Client: The target is a YlbF family regulator from Oscillospiraceae: MQDIMDKAKELGIMIAESEEFKAFKLAEANQLDDKEAVELMMEYHTTREDLTKKASNPDITKEEFEVIQNDAKAAFEKIMANRSIAAYVDAQQNFSNLMSKINGILGYYVSGKDNEEGCTGSCSSCGGCHH

The starting nanobody, numbered sequentially along its chain, is: QVQLVESGGGLVQAGGSLRLSCTASGRTSSIILMAWFRQAPGKEREFLATVVLEYDRTYYMDSVKGRFTISRDKGKNTVYLQMDSLKPEDTAVYYCTALVQFPPDTLYWGQGTQVTVSS

Predicted starting complex, target first:
């Protein structure tokens, strides 16, 4: 049976068995087993939320914005010093790269596979060509 | 997106106990941990305790270890904070949080519940 849903299941299984996904899930578990990493991540997310709120002020000055950028960089550098967090970020990026490649392949065939081009001449309105 | 609703706050005398609860709703399948923070007047938000949902692993900050206990209902997205031997210094707004796994990882916050410990 050649069902599009059967192929989607096969792809999902292959992704779940990939070295990238396994490494990502292992790094996640290792990070969550590291008390220091958990505490640093909780602090980091709180700091990022506060900085985002400050940066959304429509009256922000250039000086204030530069301070916010420097504080964001410092907060990230602090958590990256933890080996479990650094490994998690790296594994997450590797898995994200795999998914980006897969999405690129799918996008190529869905948007660029039409013999003429998806939106005929007009790059038509819907959706692409929504008028 | 995840919504969090806290309850159980109130006024209690020093030495007393309170039990806070927090229920998560919405897209809860990507929550990897739930946690409690507090913020006393004029102070920064303080992380207190967390439970990692997949493993039921708990972590406590030293300031509350031995007095506070985080727990949850298995199979539900509800966590509790049992607070014993309360001190006036524990007076704060207590927040439930949920860390959602998806790049970028996102921390969701409840509205908070006031806990006041009178001497």
């Amino acid at each position: 049976m050649q069902d599009i849903m059967d192929k989607a299941k096969e792809l999902g299984i292959m992704i779940a068995e990939s070295e990238e996904f396994k490494a990502f899930k292992l790094a996640e578990a290792n990070q969550l087993d590291d008390k220091e990493a958990v505490e640093l991540m909780m602090e980091y997310h709180t700091t990022r939320e506060d900085l985002t709120k400050k940066a959304s002020n429509p009256d922000i000055t250039k000086e204030e914005f530069e301070v916010i950028q420097n504080d964001a960089k410092a907060a990230f550098e602090k958590i990256m010093a933890n080996r479990s967090i650094a490994a998690y970020v790296d594994a997450q990026q590797n898995f994200s790269n795999l998914m980006s490649k897969i999405n690129g392949i799918l996008g190529y065939y869905v948007s660029g596979k039409d013999n003429e081009e998806g939106c005929t001449g007009s790059c038509s309105s819907c959706g692409g060509c929504h008028h | 997106q995840v919504q969090l609703v806290e309850s159980g706050g109130g006024l209690v005398q020093a030495g007393g106990s309170l039990r806070l609860s927090c229920t998560a709703s919405g897209r809860t399948s990507s929550i990897i941990l739930m946690a409690w923070f507090r913020q006393a007047p004029g102070k920064e938000r303080e992380f207190l305790a967390t439970v990692v949902l997949e493993y039921d692993r708990t972590y406590y900050m030293d300031s509350v270890k031995g007095r506070f206990t985080i727990s949850r209902d298995k199979g539900k997205n509800t966590v509790y904070l049992q607070m014993d031997s309360l001190k006036p210094e524990d007076t704060a707004v207590y927040y439930c949080t949920a860390l959602v796994q998806f790049p970028p990882d996102t921390l969701y916050w409840g509205q908070g519940t006031q806990v006041t410990v009178s001497s």

Consultant: All structures and outcomes here are computed predictions, not assay measurements.

Client: Would you expect Y59S to loosen this binder's hold on the target?

Consultant: Yes, the predicted hold loosens greatly. In CDR2, Y59 hydrogen-bonds to the backbone of target L32 and rests against target K35 and V38. With serine, no reliable binding arrangement emerges, probably because it lacks tyrosine's reach and ring.

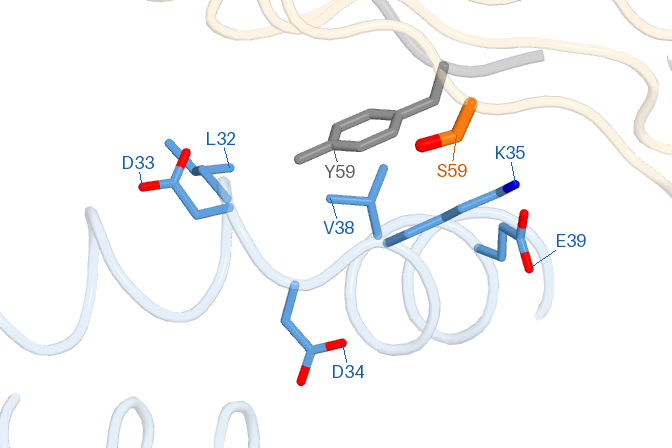
Y59S, with the old side chain gray, the new one orange, and target residues including L32, K35 and V38 blue. The close-ups each come from a single predicted structure, whose polar contacts are dashed; only those that persist from model to model count as bonds in the text.

Client: If we make L33T and Y55E together, do we lose affinity?

Consultant: Yes, predicted affinity falls sharply. L33 in CDR1 lies against target M42, and Y55 in CDR2 against target L32. The variant has no dependable placement. Polar replacements may suit these greasy partners poorly, but neither mutation can be blamed alone.

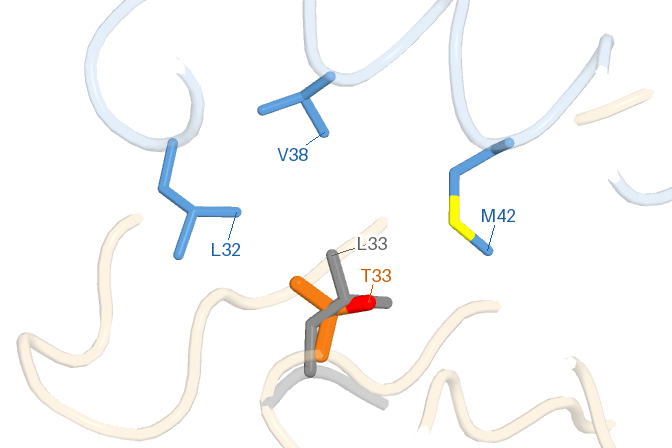
L33T beside target L32, V38 and M42.

Client: Is it correct to say that T50M outperforms the best design so far?

Consultant: No, it is predicted to underperform badly. T50 in CDR2 only grazes target V38, and with methionine the complex becomes uncertain. That light contact explains little, though a longer side chain may not fit.

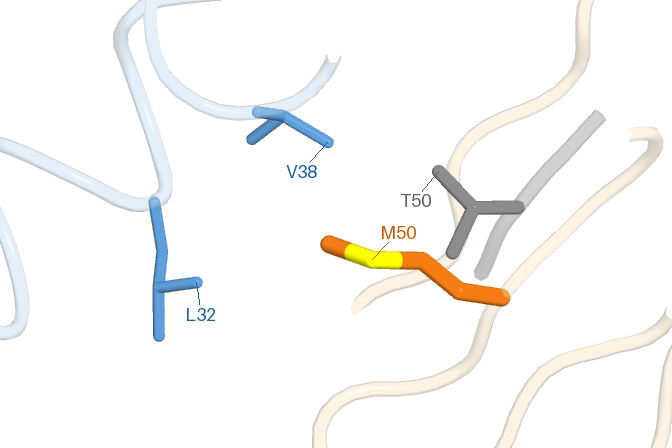
T50M near target L32 and V38.

Client: Evaluate Y59W against the best design so far.

Consultant: It probably underperforms by a wide margin, and its position on the target is unresolved. Tryptophan is aromatic too, but its greater bulk and missing hydroxyl may prevent it from reproducing tyrosine's bond to the target backbone.

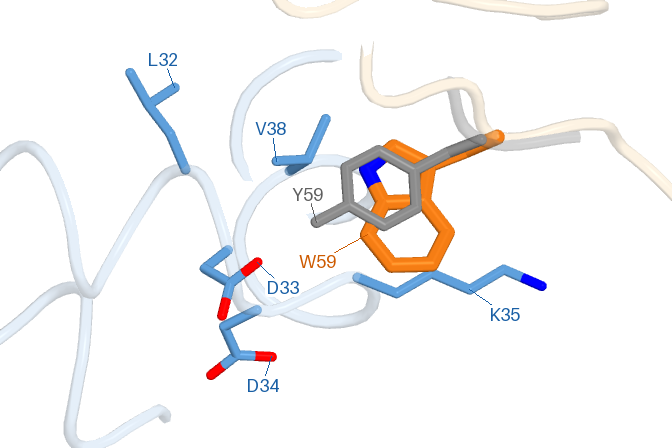
Y59W with target L32, K35 and V38.

Client: Would you expect Y59M to loosen the hold?

Consultant: Yes, the modelled hold weakens, though less than with serine or tryptophan. There is no trustworthy structure to inspect, but flexible methionine might retain some contact with target K35 and V38 while giving up the hydrogen bond.

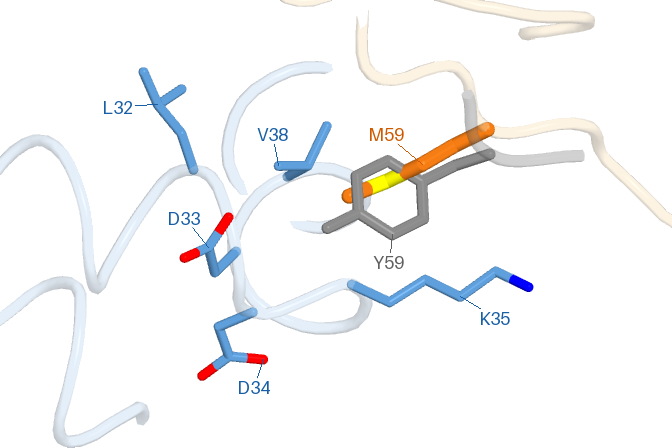
Y59M alongside target L32, K35 and V38.

Client: If we make Y59R, do we lose affinity?

Consultant: Yes, the computed loss is large, and the binder finds no convincing placement. Arginine is long and can donate hydrogen bonds, so this position seems to need tyrosine's particular combination of ring and hydroxyl.

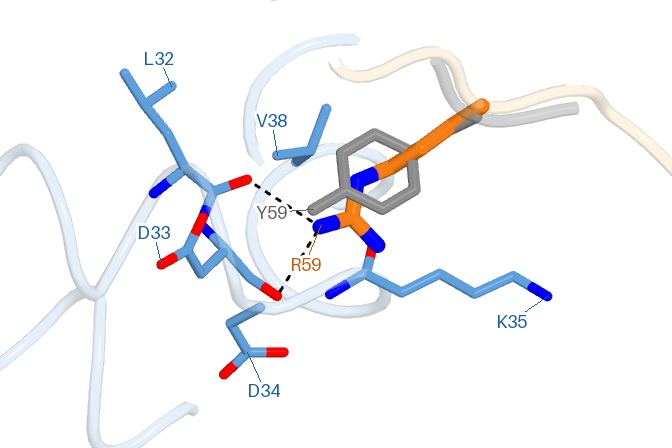
Y59R next to target L32, D33, K35 and V38.

Client: Is it fair to say that R57S binds better than the best design so far?

Consultant: No, predicted binding is far worse. R57 in CDR2 forms a salt bridge with target D33. Short, neutral serine cannot replace it, which may be why the binding arrangement becomes unclear.

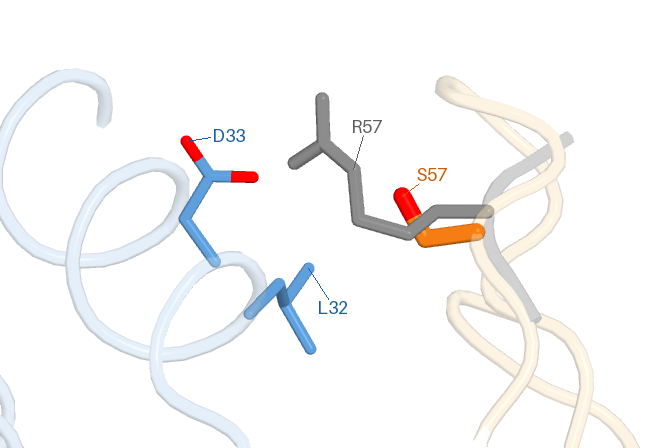
R57S near target L32 and D33.

Client: How does R57G compare with the best design so far?

Consultant: It probably falls far behind, again without a reliable complex. Glycine may make the loop floppier, but both replacements remove the charge facing target D33, making that the likelier explanation.

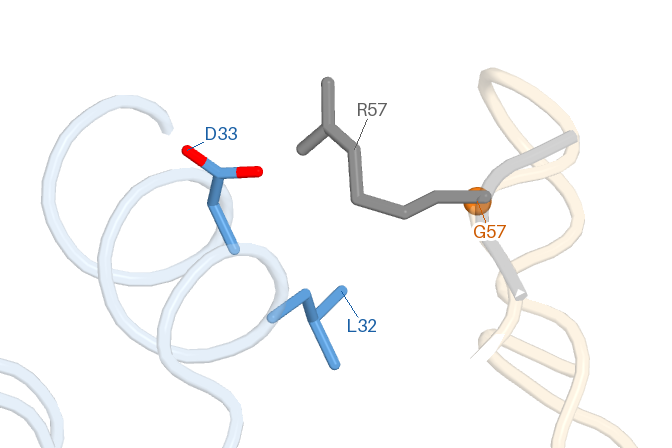
R57G beside target L32 and D33.

Client: Would you expect T97F to loosen the hold?

Consultant: Yes, it is predicted to loosen. T97 in CDR3 just brushes target M42, and phenylalanine leaves the placement in doubt. Crowding is plausible, although the contacts don't establish it. The starting sequence remains the best design so far.

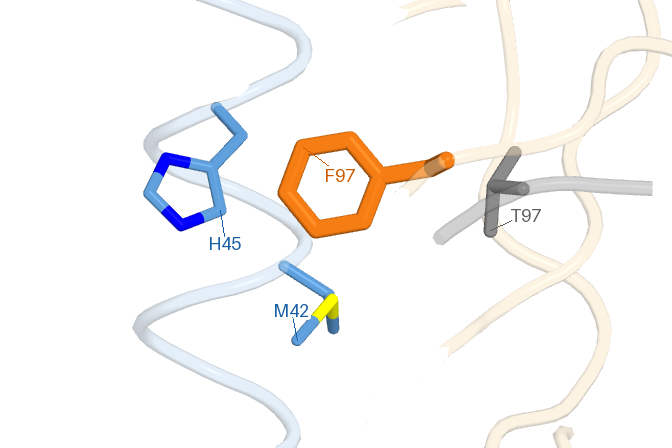
T97F with target M42 and H45.

Client: If we make L99Y, do we lose affinity?

Consultant: No, predicted affinity stays about the same. Either side chain at this CDR3 position sits against target H45, suggesting there is room for a ring. Elsewhere, binder P103 loses contact with target Q92. The mutation is not carried forward.

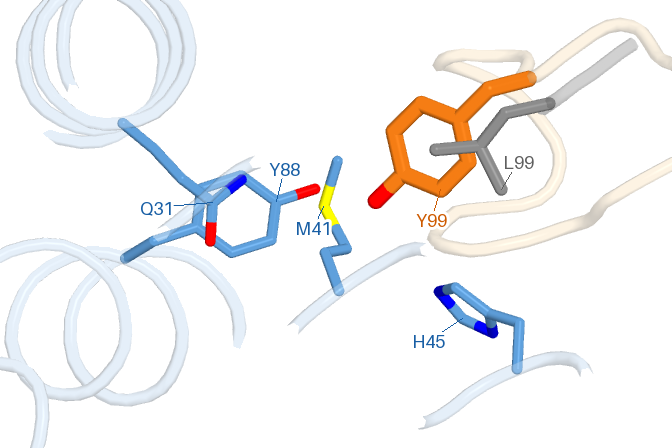
L99Y among target Q31, M41, H45 and Y88.

Client: Is it correct to say that E54R outperforms the best design so far?

Consultant: Yes, by a large predicted margin, so it is kept. E54 in CDR2 puts a negative charge near target E28. Arginine has no consistent partner at this step, so the gain probably comes from relieving repulsion beside an acidic patch. Binder F102 also gains contact with target F24.

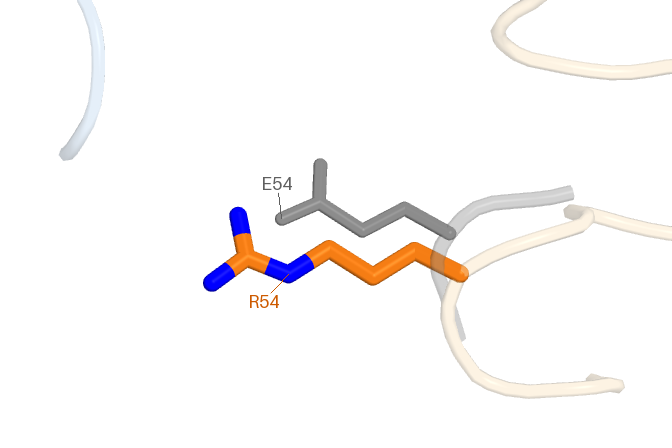
E54R, with no target residue close enough to be drawn.

Client: Evaluate adding I32D and L99R to that design.

Consultant: The pair probably underperforms heavily and is dropped. I32 in CDR1 leans on target L32, and binder L99 on target H45. With both charged, no credible complex emerges. Burying charges is costly and could explain this, but the step doesn't separate the two mutations.

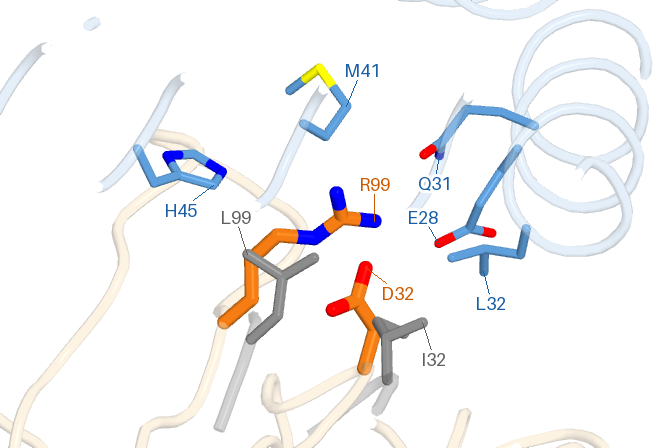
I32D and L99R with target E28, Q31, L32, M41 and H45.

Client: Would you expect F102G to loosen the hold?

Consultant: No, the predicted hold tightens, and F102G joins E54R. F102 in CDR3 nestles against target F24 and F95, whereas glycine only skims target Q92. However, binder Q101 gains contact with target F24 and a hydrogen bond to target E28, while binder D105 settles against target Y88. Removing the ring may let the rest of the loop fit better.

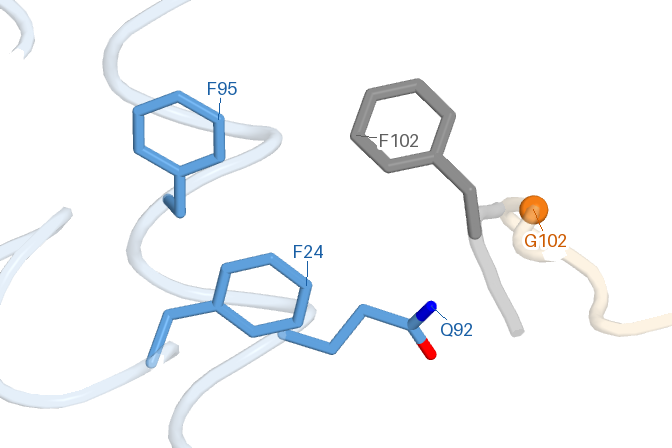
F102G near target F24, Q92 and F95.

Client: If we make Q101R, do we lose affinity?

Consultant: No, computed affinity is roughly unchanged. This CDR3 residue still touches target F24, and its hydrogen bond to target E28 becomes a salt bridge. But binder R54 loses the bridge it makes to E28 in the best design so far, and binder R101 and R45 sit near the like charges of target K25 and K53, respectively. These effects may cancel, and Q101 stays.

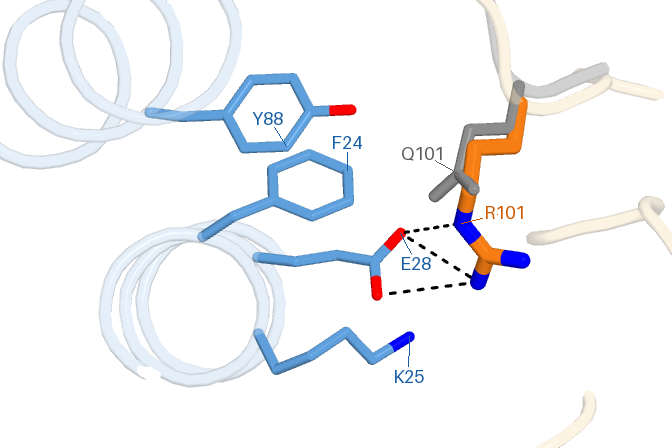
Q101R among target F24, K25, E28 and Y88.

Client: Is it correct to say that I32L with Y55N outperforms the best design so far?

Consultant: Yes, predicted binding improves, and both are kept. The binder's new leucine maintains contact with target L32 and also reaches target E28. Binder Y55, by now only brushing target A29 and L32, gives way to an asparagine that hydrogen-bonds to target D33.

Elsewhere, binder F37 meets target T46 and binder R54 meets target A29, escaping the like charge of target K25. Against that, binder R54 and Q101 lose their bonds to target E28, and binder R45 nears target K53. Neither mutation can take the credit alone.

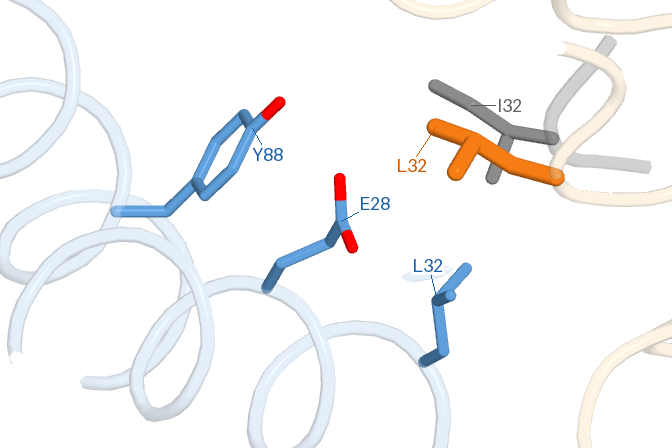
Binder mutation I32L beside target E28, L32 and Y88.

Client: Which design is best overall?

Consultant: The one carrying I32L, E54R, Y55N and F102G, which has a confidently modelled interface and far better predicted binding than the start: QVQLVESGGGLVQAGGSLRLSCTASGRTSSILLMAWFRQAPGKEREFLATVVLRNDRTYYMDSVKGRFTISRDKGKNTVYLQMDSLKPEDTAVYYCTALVQGPPDTLYWGQGTQVTVSS

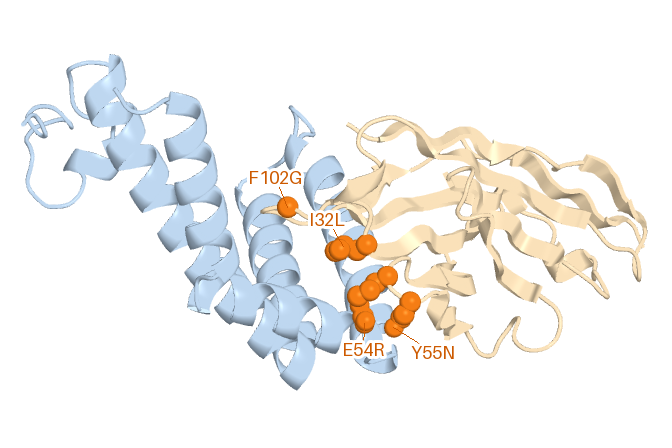
The final complex, with the target pale blue, the binder pale orange, and side chains that differ from the start as orange spheres.

Client: What does this target want from a binder?

Consultant: The predictions favor tyrosine at binder position 59, bonding to the target backbone and resting on target K35 and V38, and arginine at 57, paired with target D33. In the final model, binder R54 and N55 converge on that same aspartate.

They also favor keeping nonpolar cover: binder L32 and V52 on target L32, and binder L33, F37, F47, L99 and L107 around target M42. Framework R45 and W109 bond to target E49, though no step tests them. In CDR3, glycine is preferred to phenylalanine at 102, with polar Q101 and D105 engaging target F24 and Y88, respectively.

They argue against a negative charge at binder 54, replacing Y59 or R57, adding bulk at 50 or 97, and trading pairs of nonpolar contacts for polar or charged side chains.